# Mutating a minibinder against the ATP synthase epsilon chain

The starting design is a 64-residue, three-helix minibinder that sits against both helices and strands of its target, the ATP synthase epsilon chain.

Starting design: MKEELREIFEEMLEENPGVDVTRILAKIVEKFKSFKKKFGDEDDDEFEKLFKSVVLEIIEEQEQ

Target: MPLMTLKVLLPFEIFAVEENVSRIVVETPEGSFGLLPRRLDCVAALVPGILSFQSETQGEVFLALDAGVLVKTGQTVVISARRAIRGEDLSRLHEAVEQQFLTLDTQEIAMRATMARLESGFMRRFASLHDRRS

Binder helix 1 lies along the target's helical stretch from Thr114 to Arg132. Helix 3 mainly covers the strands around target Val43 and Val71, and helix 2 touches both regions. All structures and binding outcomes here are computed predictions, not measurements.

Each mutant is made from the incumbent, the best design so far, and is carried forward only if it does better. Mutated residues always belong to the binder, and the residues they contact belong to the target.

## Asp20Tyr + Asp44Ser

Both positions lie in loops. Asp20 forms a salt bridge with target Arg82 and a backbone hydrogen bond to Gln107, while Asp44 bonds with His130 and Arg133. True or false: this pair would boost affinity.

Result: False; predicted affinity goes down. Tyr20 hydrogen-bonds to Gln107 and rests on Met111, while Ser44 only grazes Arg133. The lost salt bridges may outweigh the new packing, though neither mutation is tested alone.

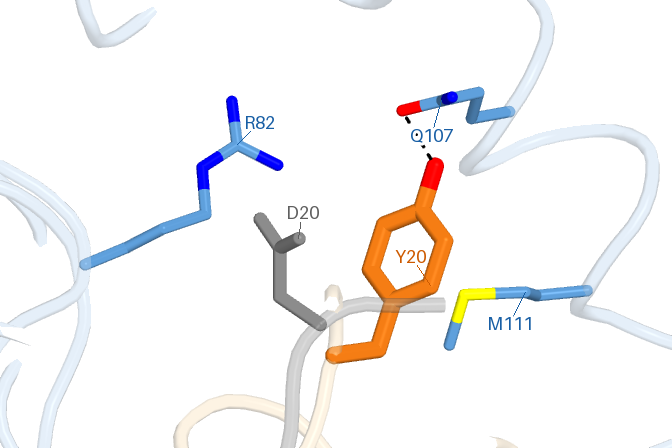
Asp20Tyr beside target Arg82, Gln107 and Met111, with the old side chain gray, the new one orange and target residues blue. Only one of the repeated predictions is pictured each time, with dashes for its possible hydrogen bonds; the discussion ignores those that don't recur across predictions.

## Phe35Tyr

Phe35, in helix 2, lies against target Met123, Phe126, Ala127 and His130. What happens to binding if we go with tyrosine?

Result: Predicted binding is roughly unchanged. Tyr35 keeps only Met123 and Phe126, which suggests that the other contacts are dispensable here.

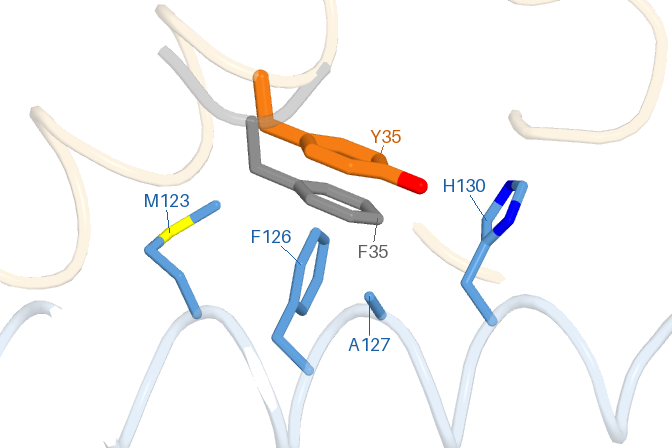
Phe35Tyr with target Met123, Phe126, Ala127 and His130.

## Phe35Leu + Gln62Ala

Phe35 covers that same patch, while Gln62 in helix 3 just brushes target Phe12. Would this pair count as affinity-maturing?

Result: No, it erodes predicted affinity. Leu35 meets Phe122, Met123 and Phe126, and Ala62 skims Pro11. Binder Glu4 loses target Leu129 and Arg132, so a shift in helix 1 may contribute.

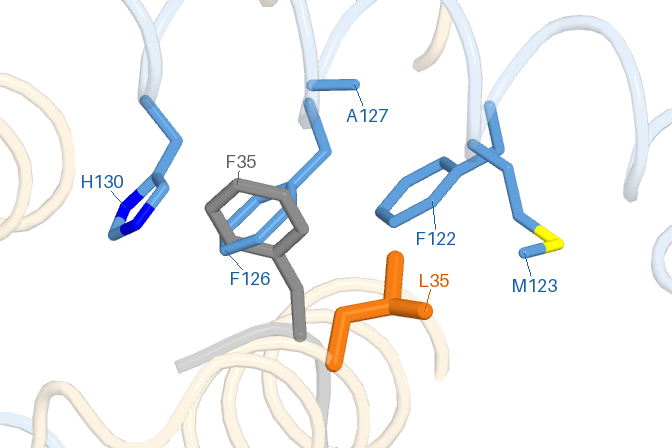
Phe35Leu with target Phe122, Met123, Phe126, Ala127 and His130.

## Met12Val

Met12, in helix 1, nestles against target Met115 and Phe122. A colleague thinks the valine mutant binds more poorly than the incumbent. Is that so?

Result: Yes, predicted binding is far weaker. No reliable bound arrangement emerges, so contacts cannot be read. Plausibly, valine is too short to fill the site, and its branched shape suits a helix less well.

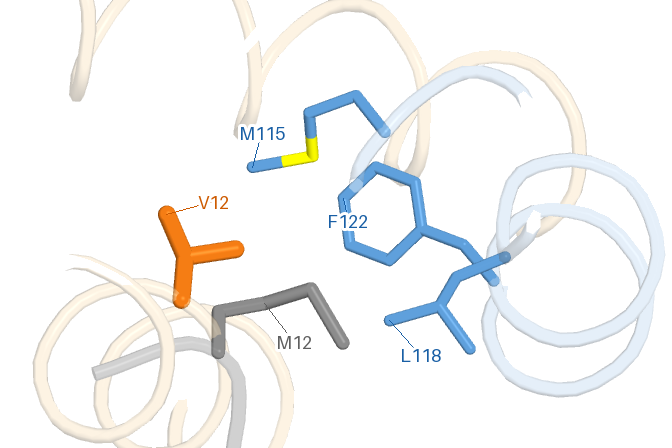
Met12Val laid onto the incumbent's pose, with target Met115, Leu118 and Phe122.

## Phe35Leu + Asp43Lys + Asp44Asn + Phe51Glu

Phe35 and helix 3's Phe51 both touch target Phe126, and Phe51 also meets Val43. In the loop between them, Asp43 grazes Arg133 and Asp44 bonds with His130 and Arg133. True or false: this set would raise affinity.

Result: False; computed affinity stays level. Leu35 holds Met123 and Phe126, Lys43 reaches His130 and Ser134, Asn44 keeps the His130 hydrogen bond, and Glu51 retains Val43. Gains such as a salt bridge from binder Lys33 to target Glu30 may offset the lost aromatic packing.

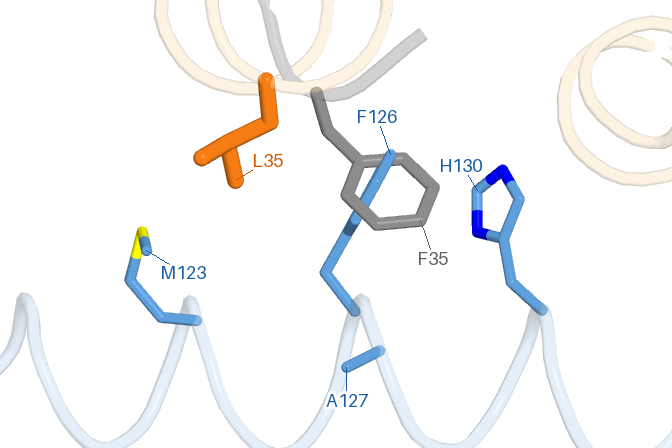
Phe35Leu with target Met123, Phe126, Ala127 and His130.

## Glu11Asp

Glu11, in helix 1, pairs with target Arg125. What happens to binding with the shorter acid?

Result: Nothing much, by prediction. Asp11 makes the same salt bridge, so either length appears to serve.

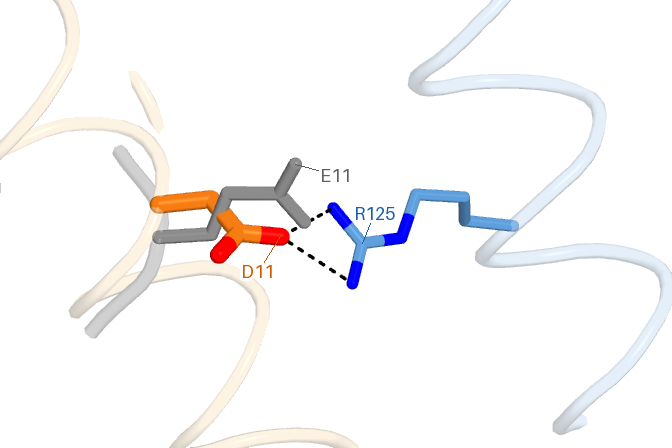
Glu11Asp with target Arg125.

## Val19Asn

Val19, in the loop after helix 1, has only glancing contact with target Gln107 and Met111. Would asparagine be an affinity-maturing change?

Result: No, modelled affinity stays flat. Asn19 settles on Met111, while binder Asn16 loses its hydrogen bond to target Thr114, perhaps an even trade.

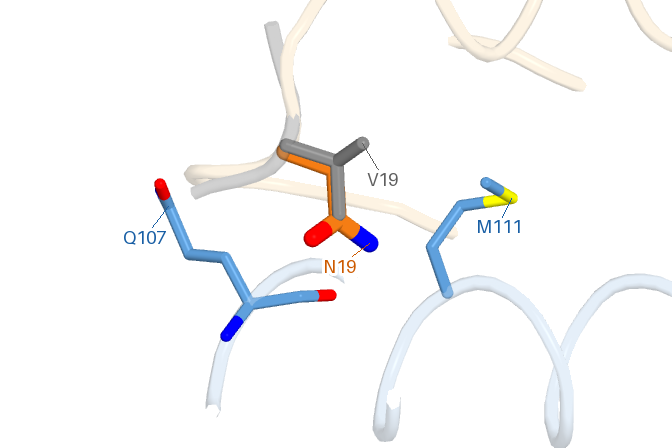
Val19Asn with target Gln107 and Met111.

## Glu11Lys + Val19Phe + Val55Met + Ile59Asn

Glu11 pairs with target Arg125, and Val19 skims Gln107 and Met111. In helix 3, Val55 touches Val71, and Ile59 touches Val69 and Ser80. Is a colleague right to expect poorer binding from this mutant?

Result: Yes, predicted binding is far poorer, and the binder cannot be placed with confidence. Lysine facing arginine and a polar asparagine on a greasy strand are both suspects, but no mutation can be singled out.

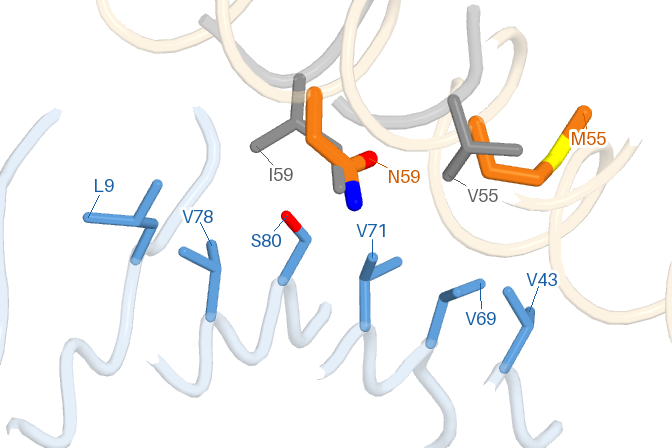
Ile59Asn and Val55Met with target Leu9, Val43, Val69, Val71, Val78 and Ser80.

## Met12Phe

Met12 rests on target Met115 and Phe122. True or false: phenylalanine would boost affinity.

Result: True, predicted affinity goes up, and this mutant becomes the incumbent. Binder Phe12 keeps both partners and adds Met111, Thr114 and Leu118. Taken with the valine result, this suggests a site that rewards a large hydrophobic side chain.

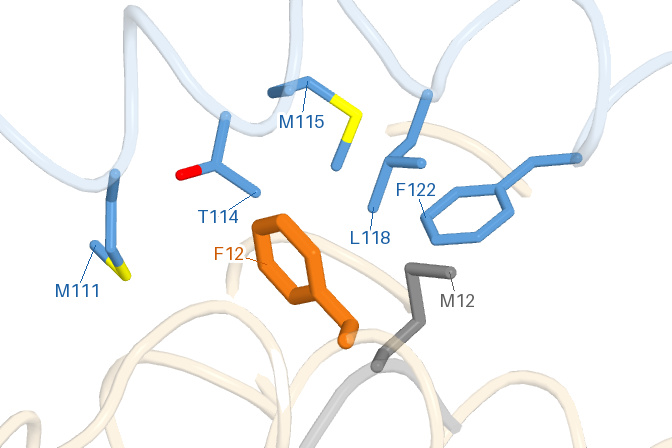
Met12Phe with target Met111, Thr114, Met115, Leu118 and Phe122.

## Val19Gln + Glu30Ile

Val19 now lies against target Gln107, and binder Glu30, in helix 2, against Pro29. What happens to binding with this pair?

Result: It is predicted to get much weaker. Gln19 meets Met111, and Ile30 touches Pro29 and Ala45. Binder Phe12 loses Thr114 and Met115, and binder Ile8 loses Phe126, so the cost may come from unseating helix 1.

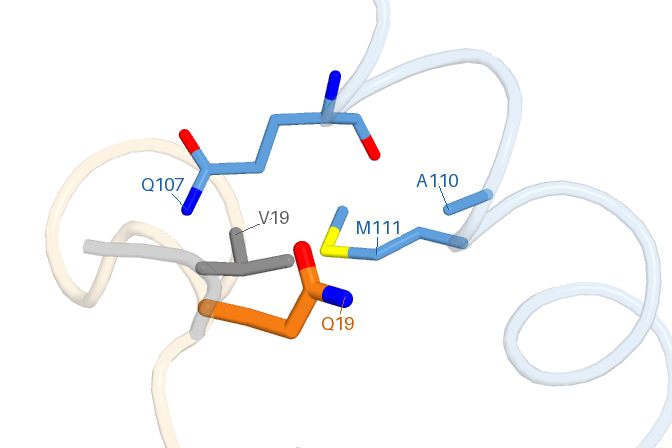
Val19Gln with target Gln107, Ala110 and Met111.

## Thr22Ile + Lys52Arg + Ile59Met + Glu63Ala

Thr22, in helix 2, touches target Ala81 and Arg82. In helix 3, Lys52 lies across Asp41, Cys42, Val43 and Val71 and hydrogen-bonds to Thr73, Ile59 meets Val69 and Ser80, and Glu63 meets Leu9. Would this set mature affinity?

Result: Yes, computed affinity improves, making this the new incumbent. Ile22 adds Ser80, Arg52 trades the Thr73 bond for a salt bridge with Asp41, and Met59 adds Val71, Val78 and Ile79. The backbones of binder Gln62 and Ala63 hydrogen-bond to those of target Phe12 and Glu13. Fuller coverage of the strands probably helps, though the credit belongs to the whole set.

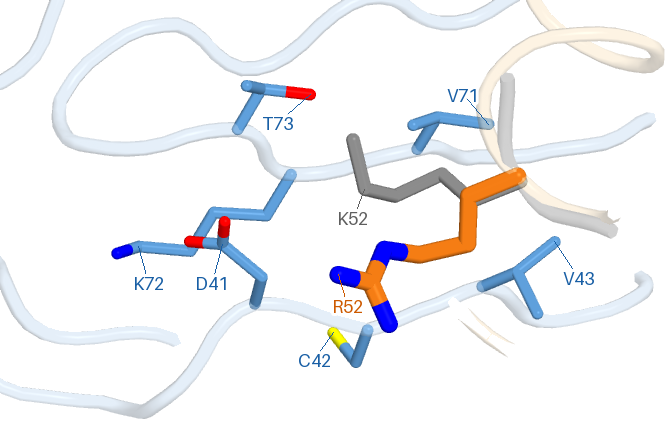
Lys52Arg with target Asp41, Cys42, Val43, Val71, Lys72 and Thr73.

## Ile8Val

Ile8, in helix 1, contacts target Phe122, Arg125 and Phe126. A colleague suspects that valine weakens binding. Do you agree?

Result: No, predicted binding is comparable. Val8 gives up Phe126 but keeps Phe122 and Arg125, which is apparently enough.

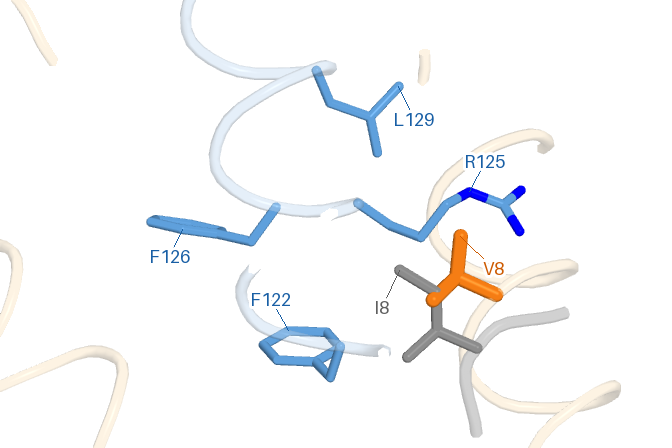
Ile8Val with target Phe122, Arg125, Phe126 and Leu129.

## Arg23Leu + Lys31Tyr

In helix 2, Arg23 bonds with target Asp105, Gln107 and Glu108 and touches Met111, but sits against the like-charged Arg82. Lys31 touches Met115 and pairs with Glu119. True or false: these mutations would boost affinity.

Result: True, modelled affinity rises, and the mutant takes over as incumbent. Leu23 keeps Arg82 and Met111. Tyr31 lies on Met115, Glu119, Phe122 and Met123 and hydrogen-bonds to the Met115 backbone. Relief of repulsion, broader packing or both may outweigh the lost salt bridges.

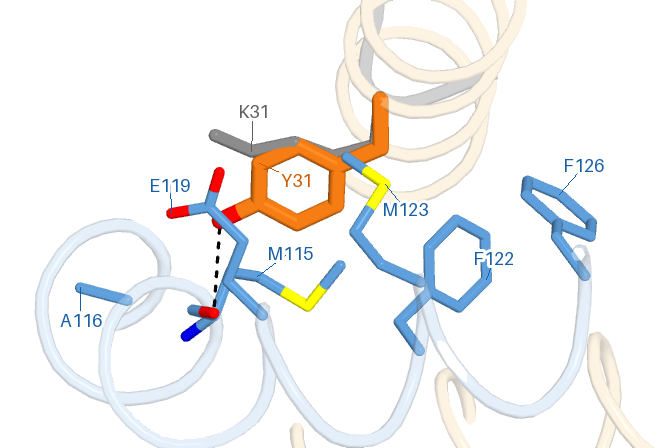
Lys31Tyr with target Met115, Ala116, Glu119, Phe122, Met123 and Phe126.

## Phe9Ile + Lys27Glu

Phe9, in helix 1, has no lasting target contact, while Lys27, in helix 2, leans on Met111 and Met115. What happens to binding if both change?

Result: It is expected to stay about the same. Ile9 also lacks a steady partner, and Glu27 keeps both methionines and pairs with Arg112. Losses elsewhere, including binder Glu46's salt bridge to target Arg133, may cancel that gain.

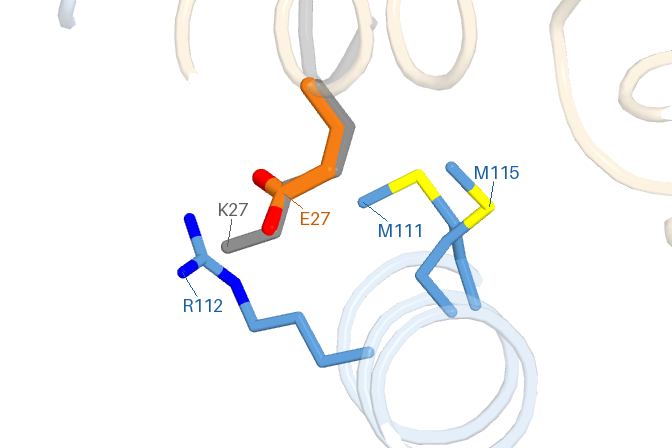
Lys27Glu with target Met111, Arg112 and Met115.

## Lys27Ser + Phe39Tyr + Ala63Leu + Gln64Val

Lys27 touches target Met111 and Met115, and Phe39, in helix 2, grazes Ala127. Ala63 contacts Leu9 and Glu13, and the terminal Gln64 brushes target Phe12. Would this set be affinity-maturing?

Result: No, predicted affinity erodes. Ser27 keeps both methionines, Leu63 touches Leu9, Glu13 and Ile14, and Tyr39 and Val64 remain marginal. Losing the backbone hydrogen bond at position 63 may matter, but the contacts do not settle the cause.

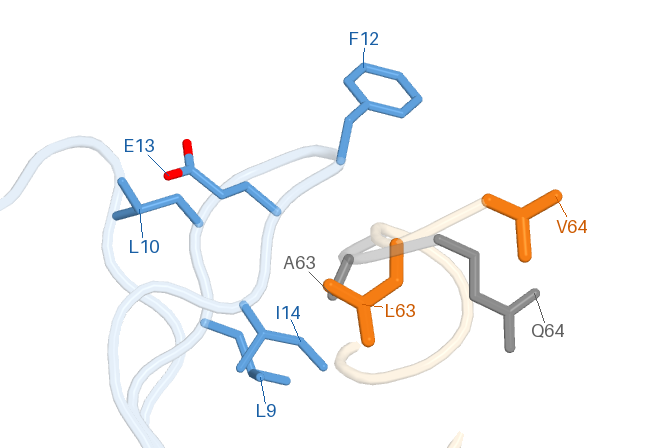
Ala63Leu and Gln64Val with target Leu9, Leu10, Phe12, Glu13 and Ile14.

## Ile28Ala

Ile28, in helix 2, presses on target Phe122. Does the alanine mutant bind more poorly, as a colleague believes?

Result: Yes, the prediction sides with your colleague. Ala28 still touches Phe122, but binder Phe12, Glu15 and Asn16 lose target Met115, Leu118 and Thr114, respectively. Isoleucine's bulk probably supports this neighboring stretch of the interface.

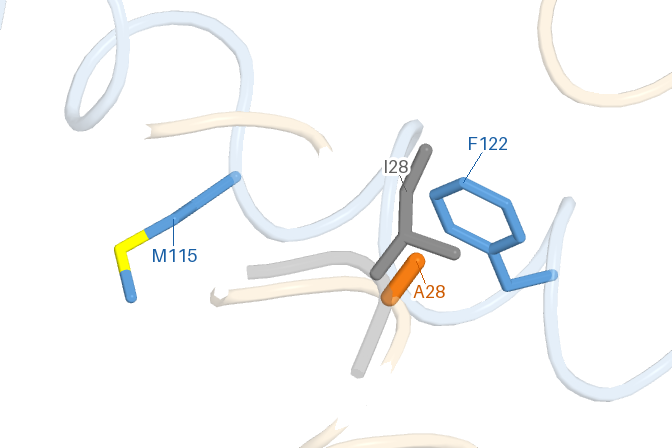
Ile28Ala with target Met115 and Phe122.

## Val19Ile

In the incumbent, Val19 rests on target Met111. True or false: isoleucine would increase affinity.

Result: False; predicted affinity holds level. Ile19 touches the same methionine, so the extra carbon seems to add little.

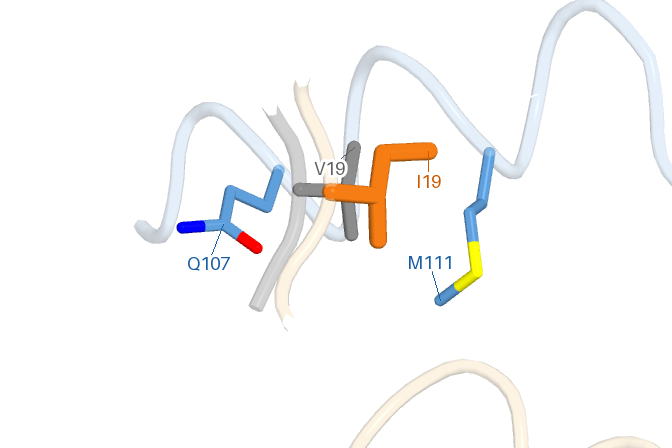
Val19Ile with target Gln107 and Met111.

## Asp20Trp + Leu25Ile + Tyr31Phe + Arg52Trp

Asp20 bonds with target Arg82 and Gln107, and Leu25, in helix 2, touches Val69. Tyr31 hydrogen-bonds to the Met115 backbone, and Arg52 pairs with Asp41. What happens to binding with this set?

Result: Computed binding gets far weaker. Trp20 lies on Pro11, Arg82 and Gln107, Ile25 keeps Val69, Phe31 stays against Met115 and Phe122, and Trp52 covers Asp41 to Val43. The replaced residues' salt bridges and hydrogen bonds are gone, a likely cost that cannot be divided among the mutations.

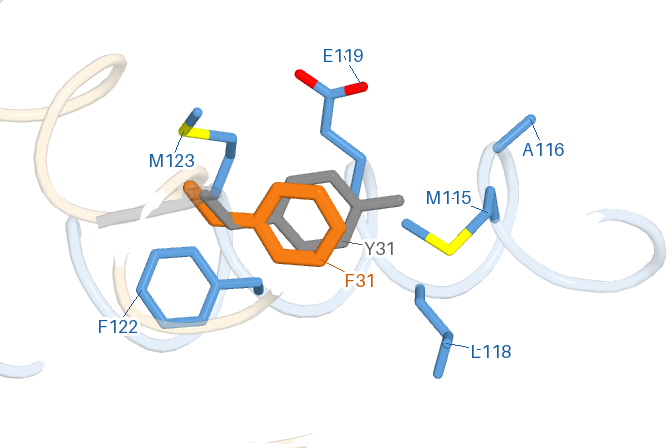
Tyr31Phe with target Met115, Ala116, Leu118, Glu119, Phe122 and Met123.

## The final design and what the target wants

The best design carries Met12Phe + Thr22Ile + Arg23Leu + Lys31Tyr + Lys52Arg + Ile59Met + Glu63Ala. It is predicted to bind far better than the start, with a confidently modelled interface.

Final design: MKEELREIFEEFLEENPGVDVILILAKIVEYFKSFKKKFGDEDDDEFEKLFRSVVLEIMEEQAQ

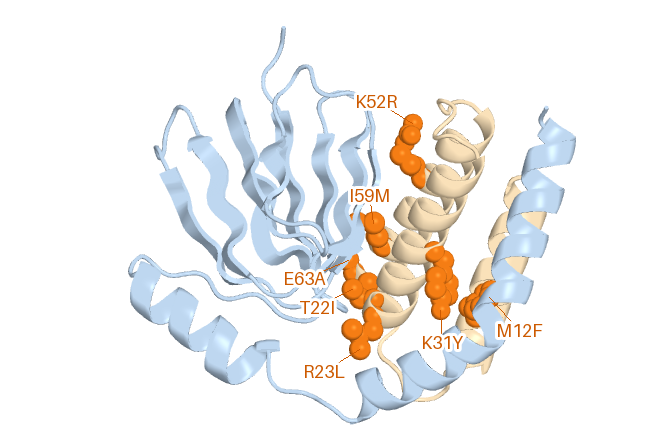
The final complex, with the target pale blue, the binder pale orange and side chains that differ from the start as orange spheres.

Against the target's helical face, around Met115, Leu118 and Phe122, the predictions favor hydrophobic bulk. Binder Phe12 and Ile28 have the clearest support, since single mutations test both. Leu23 beside target Arg82 and Tyr31, whose hydroxyl can reach the target backbone, are favored as a pair.

On the strand side, the predictions favor binder Ile22, Arg52, Met59 and Ala63 as a group, combining nonpolar coverage with a salt bridge to target Asp41 and backbone hydrogen bonds. An acid at binder position 20, facing target Arg82, also looks worth keeping. The single mutations tried at binder positions 8, 11, 19 and 35 make little predicted difference.

The predictions argue against shrinking binder positions 12 or 28. Less certainly, because the evidence comes from combined mutations, they disfavor replacing the salt bridges at positions 20 and 52 with large aromatic rings.